# Shaping an antibody against a CPCC domain protein

A leucine wedged between two aspartates marks this site on the cysteine-rich CPCC domain-containing protein of a Clostridiales bacterium. Its acidic loop shares the site with an asparagine-rich loop and arginine-bearing helices. The binder is an antibody Fv, numbered sequentially along each chain. All structures and changes in binding here come from computation, not experiment.

Target sequence: MNIGIECPVCGRDKFEDFSDLDSCSVCGWKINVVQYDDHDYSNGNNALSVNECKLEWSLLNNEKTKDTAQKLKSEFTEAMHGLRREFREKGRIKSGMTCDEIRQREIKEREGYVERLEELNKA

Starting antibody, the first lead: VH: QVQLPESGPRLVKPSETLSLTCSVSGESTDDGSTRWTWIRQHPGKGLEWIGNINYEGGARYSPSLKTRLTISIDTSKNQFYLRLNSATAADTAVYYCARFYSDYSGFMYIRLGLDVWGQGTTVTVSS VL: DIVMTQSPLSLPVTPGEPASISCRSSQSLQDSWGENSLDWYLQKPGQSPQLLIYLASYQASGVPDRFSGSGSGTYFTLKISRVEAEDVGVYYCMQSFTSRLTFGQGTKVEIK

## Heavy-chain Tyr104Arg + light-chain Ser32Arg

Heavy-chain Tyr104, in CDR-H3, has no steady contact, while light-chain Ser32, in CDR-L1, hydrogen-bonds to the target's Ala47 backbone. Is Tyr104Arg + Ser32Arg likely to hurt the interaction?

Yes, it is predicted to. Arg104 forms a salt bridge with target Asp20, and Arg32 forms one with Glu56 while touching Leu48 and Cys53. However, the Ala47 bond disappears, and heavy-chain Phe107 and Met108 leave target Phe87. The new charge pairs apparently cannot repay those losses.

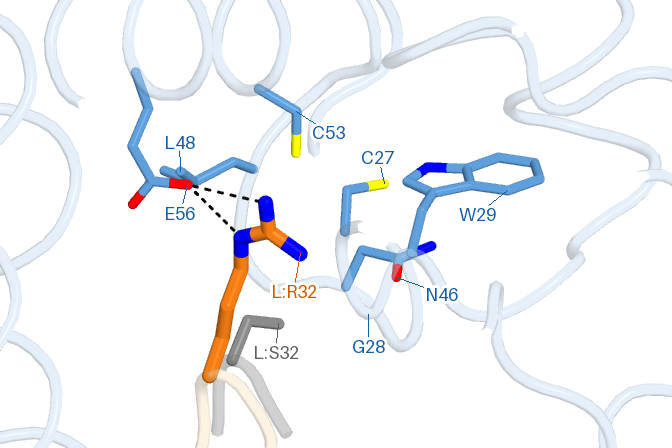
Light-chain Ser32Arg near target Leu48, Cys53 and Glu56, with the old side chain gray, the new one orange and target residues blue. In every panel, a dashed line is a polar contact in that particular model; the text goes by what most predictions agree on, which may be fewer bonds.

## Heavy-chain Tyr104Phe + light-chain Ser32Tyr

Would you expect Tyr104Phe + Ser32Tyr, at the same free heavy-chain position and Ala47-bonded light-chain serine, to destabilise the complex?

Yes, the predicted destabilisation is severe, and no reliable pose emerges. A bulky ring may not fit where serine meets the target backbone, though this variant alone cannot separate the mutations.

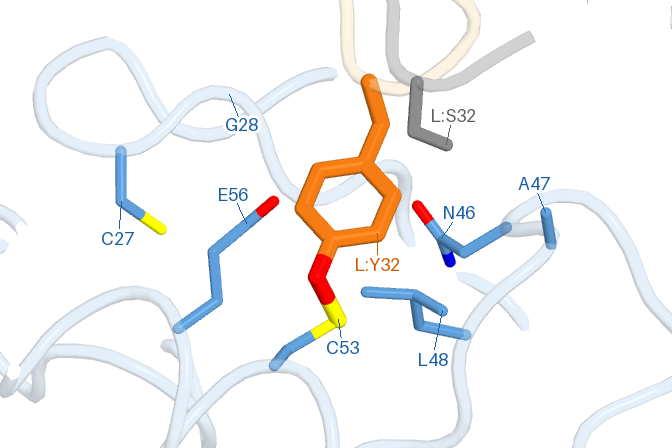
Light-chain Ser32Tyr near target Asn46, Ala47 and Leu48.

## Light-chain Ser37Arg + Ser99Tyr

Light-chain Ser37, in CDR-L1, makes no lasting contact. Ser99, in CDR-L3, hydrogen-bonds to target Asp20 and, through backbone, to Asp22. Does binding survive Ser37Arg + Ser99Tyr intact?

No, predicted binding weakens sharply, and the antibody cannot be placed with confidence. A small hydroxyl suits close bonding to carboxylates, and tyrosine may overshoot, although Arg37 could also be responsible.

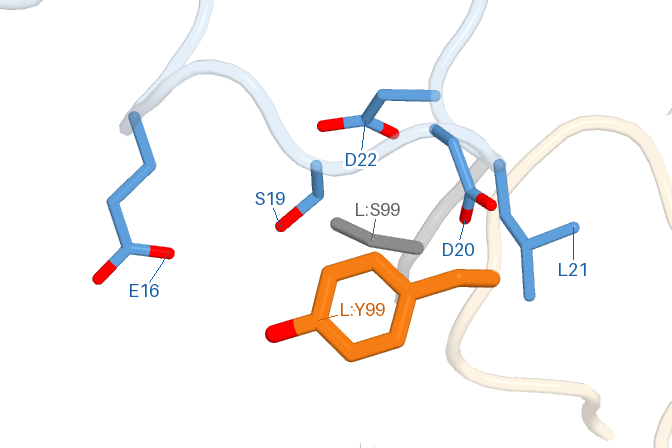
Light-chain Ser99Tyr beside target Asp20, Leu21 and Asp22.

## Light-chain Asp31Ser + Trp33Arg

In CDR-L1, light-chain Asp31 rests against target Lys30. Trp33 nestles among target Asn43, Asn46, Ala47, Met80, Arg84 and Glu106, hydrogen-bonding to the Gly44 and Asn45 backbone. Could Asp31Ser + Trp33Arg hurt the interaction?

Yes, badly: the prediction yields no trustworthy pose. Losing tryptophan is the likelier cause, since flexible, charged arginine poorly imitates a broad ring held between loop and helices.

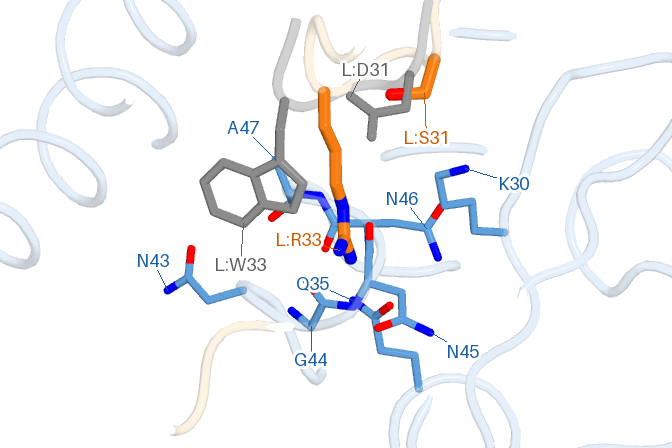
Light-chain Asp31Ser + Trp33Arg, laid onto the earlier design's pose, near target Lys30 and Asn43 through Ala47.

## Heavy-chain Tyr104Phe + light-chain Ser32Gly

Would the complex be destabilised by Tyr104Phe + Ser32Gly, which changes the uninvolved heavy-chain tyrosine and the light-chain serine bonded to target Ala47?

Yes, it is likely destabilised. Phe104 finds no steady partner, and Gly32 gives up the hydrogen bond, only brushing target Phe76 and Thr77. Because Phe104 also accompanied Tyr32, the milder loss here suggests that position 32 tolerates glycine better than tyrosine.

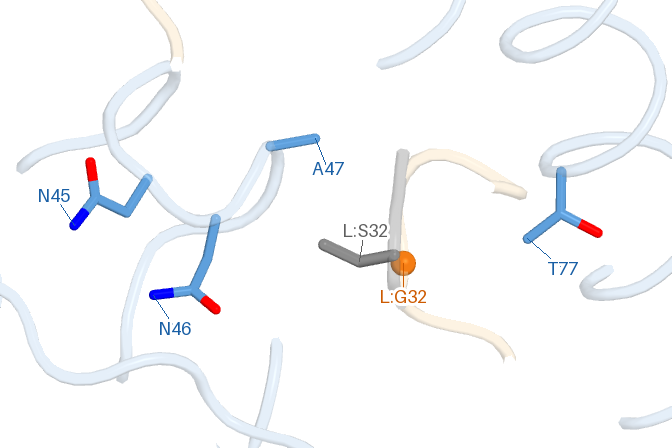
Light-chain Ser32Gly near target Asn46, Ala47 and Thr77.

## Heavy-chain Arg60Asn + Arg111Phe

Heavy-chain Arg60, in CDR-H2, forms salt bridges with target Glu16 and Asp20. Arg111, in CDR-H3, touches target Leu21 and lies near the like-charged Lys30. Does binding come through Arg60Asn + Arg111Phe intact?

No, it is predicted to fall steeply, with no dependable pose. Neutral asparagine cannot replace Arg60's charge pairing, which may outweigh any relief from repulsion near Lys30.

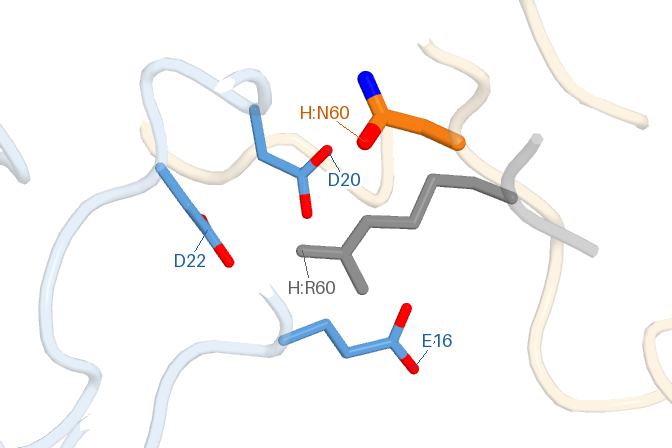
Heavy-chain Arg60Asn facing target Glu16, Asp20 and Asp22.

## Heavy-chain Gly58Ile + light-chain Ser57Glu

Neither heavy-chain Gly58, in CDR-H2, nor light-chain Ser57, in CDR-L2, steadily touches the target. Is Gly58Ile + Ser57Glu likely to hurt the interaction?

No, it should help greatly, and this variant becomes the current lead. Ile58 lies against target Ser19, while Glu57 hydrogen-bonds to His81 and forms a salt bridge with Arg85. Both idle positions gain partners, one on the loop and one on the helix, so either or both may explain the predicted gain.

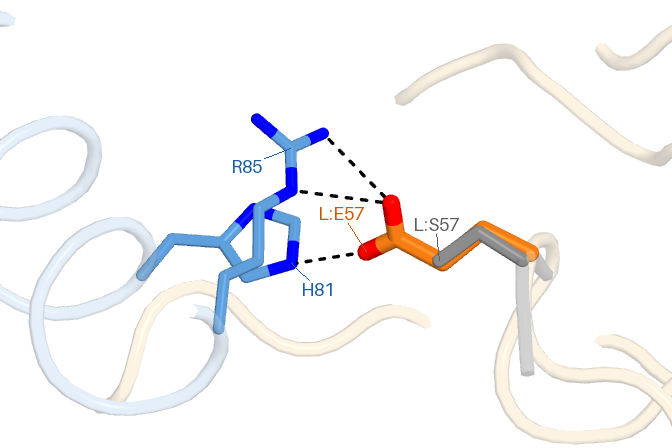
Light-chain Ser57Glu with target His81 and Arg85.

## Heavy-chain Glu56Arg + Tyr109His

Heavy-chain Glu56, in CDR-H2, has no steady partner, and Tyr109, in CDR-H3, leans on target Leu21. Would you expect Glu56Arg + Tyr109His to destabilise the complex?

Yes, the modelled complex is much less stable. Arg56 only grazes target Ser19, and His109 grazes Asn45 and Arg84. Heavy-chain Ile58 also loses Ser19, and heavy-chain Lys66 loses a salt bridge to target Glu16. Arg56 may unsettle its neighbours, but the blame cannot be assigned.

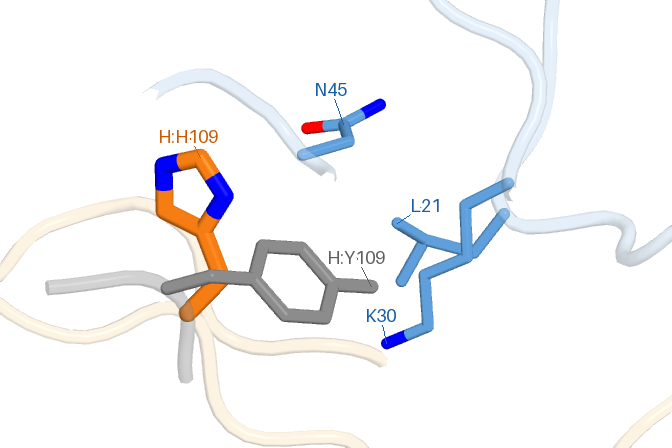
Heavy-chain Tyr109His near target Leu21, Lys30 and Asn45.

## Heavy-chain Arg60Leu + Tyr109Leu

In the current lead, heavy-chain Arg60 pairs with target Glu16 and Asp17, and Tyr109 still touches Leu21. Does binding survive Arg60Leu + Tyr109Leu?

No, predicted binding drops a long way. Leu60 holds no steady contact, Leu109 skims target Asp20, Arg84 and Arg88, and heavy-chain Arg35 loses its Asp20 salt bridge. As with Asn60, removing positive charge opposite the acidic loop is a plausible cause.

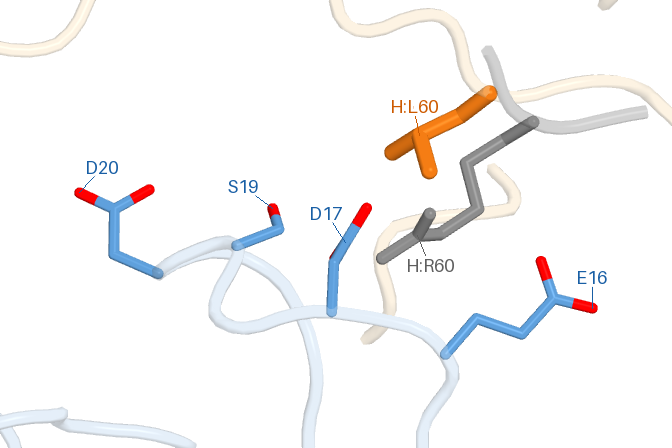
Heavy-chain Arg60Leu opposite target Glu16, Asp17 and Asp20.

## Heavy-chain Ile110Val + light-chain Leu55Thr

Heavy-chain Ile110, in CDR-H3, and light-chain Leu55, in CDR-L2, each just reach target Arg88. Might Ile110Val + Leu55Thr hurt the interaction?

No, the predicted interaction stays about the same, so the current lead is kept. Val110 remains marginal, and Thr55 hydrogen-bonds to Arg88, while light-chain Gly34 loses its backbone bond to target His81. Gain and loss may cancel.

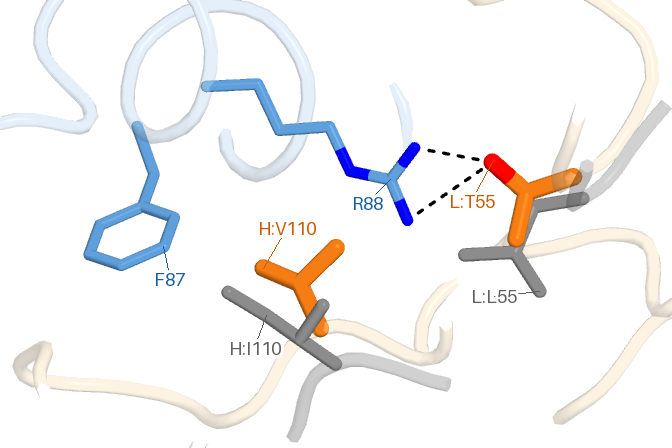
Heavy-chain Ile110Val + light-chain Leu55Thr near target Phe87 and Arg88.

## Heavy-chain Arg111Met + light-chain Gly34Tyr

Heavy-chain Arg111 sits near target Lys30, and light-chain Gly34, in CDR-L1, bonds through its backbone to target His81. Would Arg111Met + Gly34Tyr destabilise the complex?

Yes, it is likely destabilised. Met111 has no steady contact. Tyr34 keeps the His81 bond and reaches target Leu48, Glu56, Lys73, Phe76 and Thr77, hydrogen-bonding to Glu56. Yet the pose shifts, and heavy-chain Ile58 and light-chain Asp31 lose their contacts. Making room for the ring may cost more than it returns.

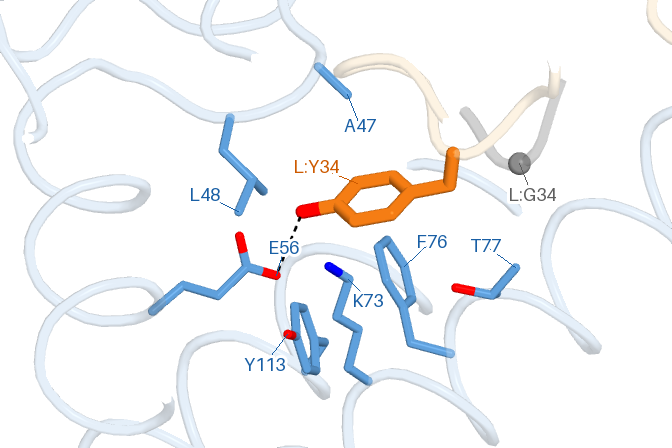
Light-chain Gly34Tyr among target Leu48, Glu56, Lys73, Phe76 and Thr77.

## Heavy-chain Tyr109His + light-chain Gln59Arg

Heavy-chain Tyr109 rests on target Leu21, while light-chain Gln59, in CDR-L2, has no steady contact. Does binding survive Tyr109His + Gln59Arg intact?

Yes, and it is predicted to improve, making this the current lead. His109 makes a backbone hydrogen bond to target Arg88, heavy-chain Met108 also meets Arg88, and heavy-chain Tyr104 takes over Leu21. Arg59 finds no steady partner. CDR-H3 seems to settle differently, but histidine fared poorly alongside Arg56, so its effect cannot be separated from its companion's.

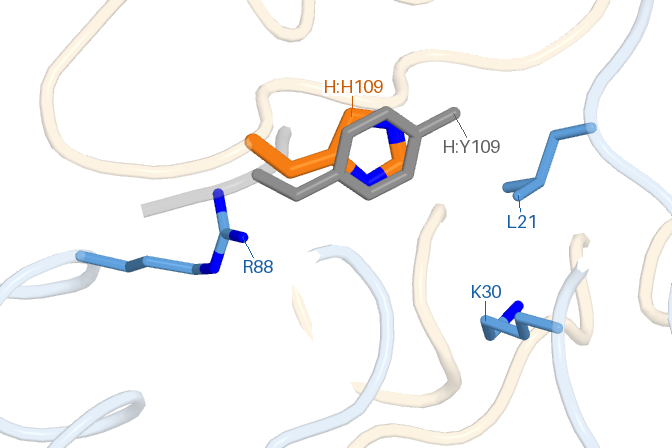
Heavy-chain Tyr109His with target Leu21, Lys30 and Arg88.

## Light-chain Glu57His + Phe97Thr

Light-chain Glu57 engages target His81 and Arg85, though near the like-charged Glu89. Phe97, in CDR-L3, covers target Ser23 and Gly28, with a backbone bond to Ser23. Is Glu57His + Phe97Thr likely to hurt the interaction?

Yes, the predicted harm is large, and the pose becomes uncertain. Histidine cannot supply glutamate's negative charge, and threonine lacks phenylalanine's flat face. Either loss could matter.

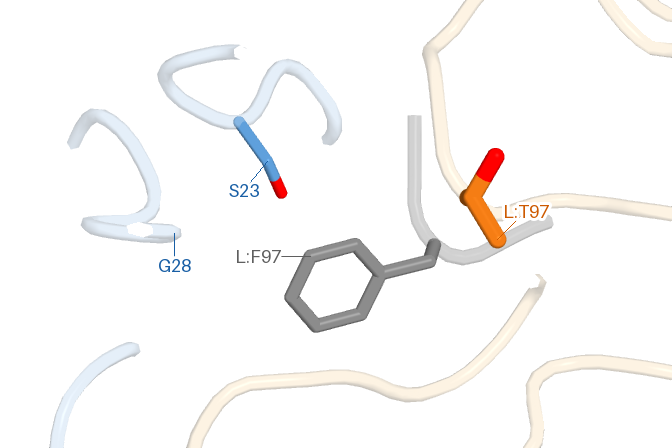
Light-chain Phe97Thr beside target Ser23 and Gly28.

## Light-chain Ser32Asn + Phe97Trp

Light-chain Ser32 still bonds to target Ala47, and Phe97 lies over Ser23 and Gly28. Would you expect Ser32Asn + Phe97Trp to destabilise the complex?

Yes, computed stability falls. Asn32 keeps the Ala47 bond and adds one to target Asn46, while Trp97 spreads onto Cys24 and Ser25. Heavy-chain Arg60 and light-chain Ser99 lose some packing on the acidic loop, but the contacts do not clearly explain the decline.

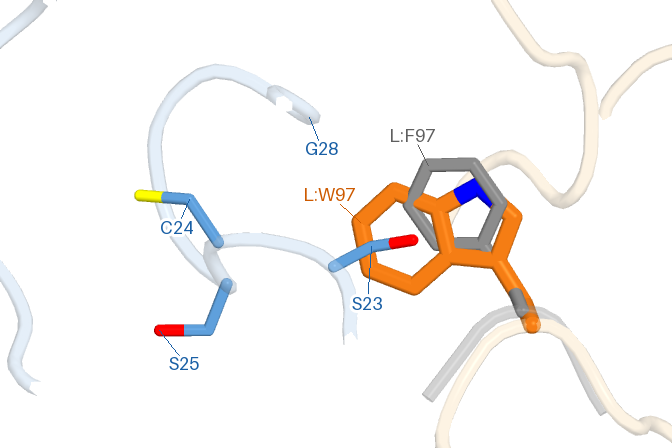
Light-chain Phe97Trp with target Ser23, Cys24, Ser25 and Gly28.

## Heavy-chain Arg35Tyr + light-chain Thr98Asn

Heavy-chain Arg35, in CDR-H1, forms a salt bridge with target Asp20 and bonds to the Ser19 backbone. Light-chain Thr98, in CDR-L3, brushes target Asp22 and Ser23. Does Arg35Tyr + Thr98Asn leave binding intact?

No, predicted binding weakens. Tyr35 touches target Leu21 instead, Asn98 stays peripheral, and light-chain Asp31, Phe97 and Ser99 each lose some packing. A ring against leucine seems a poor trade for arginine's polar bonds.

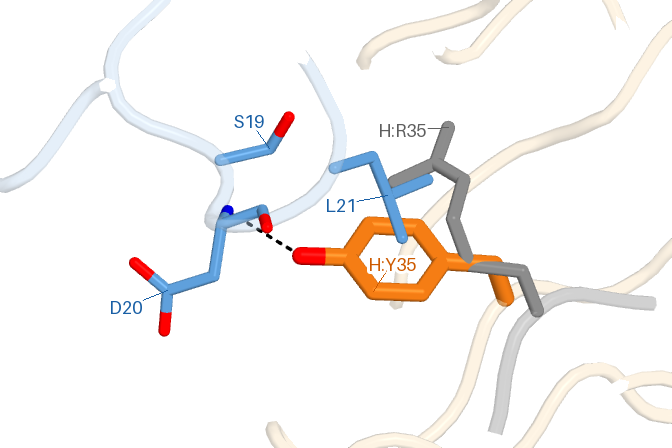
Heavy-chain Arg35Tyr near target Ser19, Asp20 and Leu21.

## Heavy-chain Ala59Asn + His109Phe

Heavy-chain Ala59, in CDR-H2, grazes target Glu16, and His109 has its backbone bond to Arg88. Could Ala59Asn + His109Phe hurt the interaction?

Yes, the prediction is for weaker binding. Asn59 changes little, while Phe109 trades Arg88 for target Leu21. Heavy-chain Tyr104 loses Leu21, and heavy-chain Phe107 loses a backbone bond to target Arg103. Phenylalanine may be undoing the lead's CDR-H3 arrangement.

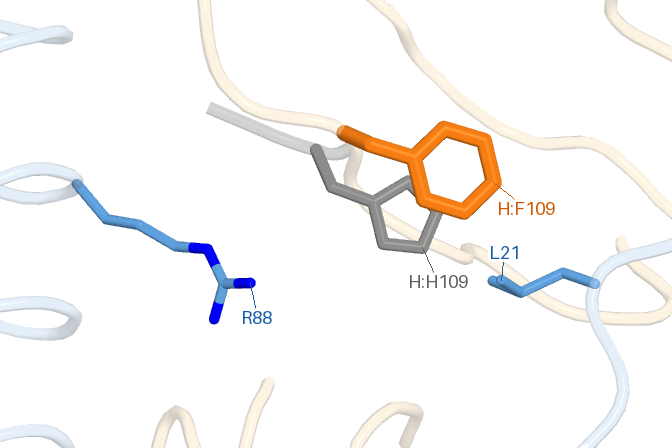
Heavy-chain His109Phe with target Leu21 and Arg88.

## Light-chain Ser32Asn + Phe97Tyr

Would the complex be destabilised by Ser32Asn + Phe97Tyr, replacing the light-chain residues that hold target Ala47 and cover Ser23 and Gly28?

Yes, the predicted loss is large. Asn32 merely touches target Asn46, and Tyr97 rests on Ser23 without the backbone bond or the Gly28 contact. This variant differs from the Trp97 one only at position 97, so tyrosine appears the poorer fit, perhaps because its hydroxyl displaces the ring.

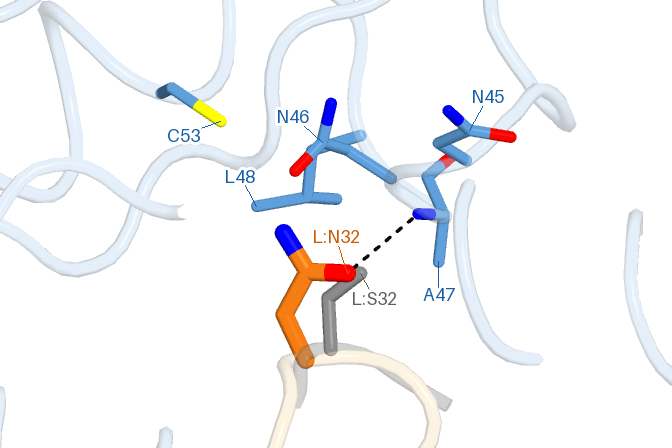
Light-chain Ser32Asn near target Asn46, Ala47 and Leu48.

## The resulting antibody

The best design carries heavy-chain Gly58Ile + Tyr109His and light-chain Ser57Glu + Gln59Arg. It is predicted to bind far better than the start, with a confidently modelled interface.

Final sequence: VH: QVQLPESGPRLVKPSETLSLTCSVSGESTDDGSTRWTWIRQHPGKGLEWIGNINYEGIARYSPSLKTRLTISIDTSKNQFYLRLNSATAADTAVYYCARFYSDYSGFMHIRLGLDVWGQGTTVTVSS VL: DIVMTQSPLSLPVTPGEPASISCRSSQSLQDSWGENSLDWYLQKPGQSPQLLIYLAEYRASGVPDRFSGSGSGTYFTLKISRVEAEDVGVYYCMQSFTSRLTFGQGTKVEIK

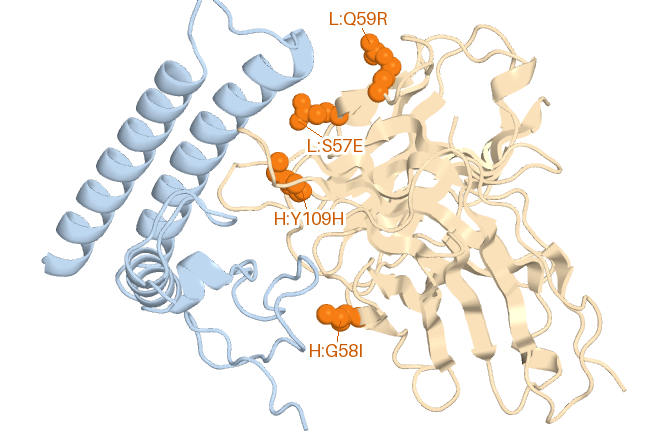
The final complex, with the target pale blue, the antibody pale orange and side chains that differ from the start as orange spheres.

## What does this target want from a binder?

The predictions favor matching charge to each region. Heavy-chain Arg35, Arg60 and Lys66 meet the target's Glu16, Asp17 and Asp20, supported by heavy-chain Ile58 against Ser19 and a small light-chain Ser99 beside Asp22. Opposite the helix, light-chain Glu35 and Glu57 pair with target Arg88 and Arg85.

They also favor well-seated hydrophobic side chains: light-chain Trp33 between loop and helices, light-chain Phe97 over target Ser23 and Gly28, and heavy-chain Phe107 and Met108 against target Phe87. In the best model, heavy-chain Tyr104 covers target Leu21 while His109 bonds to Arg88. Light-chain Ser32 and Gly34 stay small and make backbone-mediated bonds.

Since mutations come in pairs, individual credit is tentative. Still, the predictions argue against neutralising the arginines facing the acidic loop, replacing light-chain Ser32 or Trp33, and adding bulk where small residues already bond. Extra contacts often come with losses elsewhere, whereas the largest predicted gain comes from giving two idle positions suitable partners.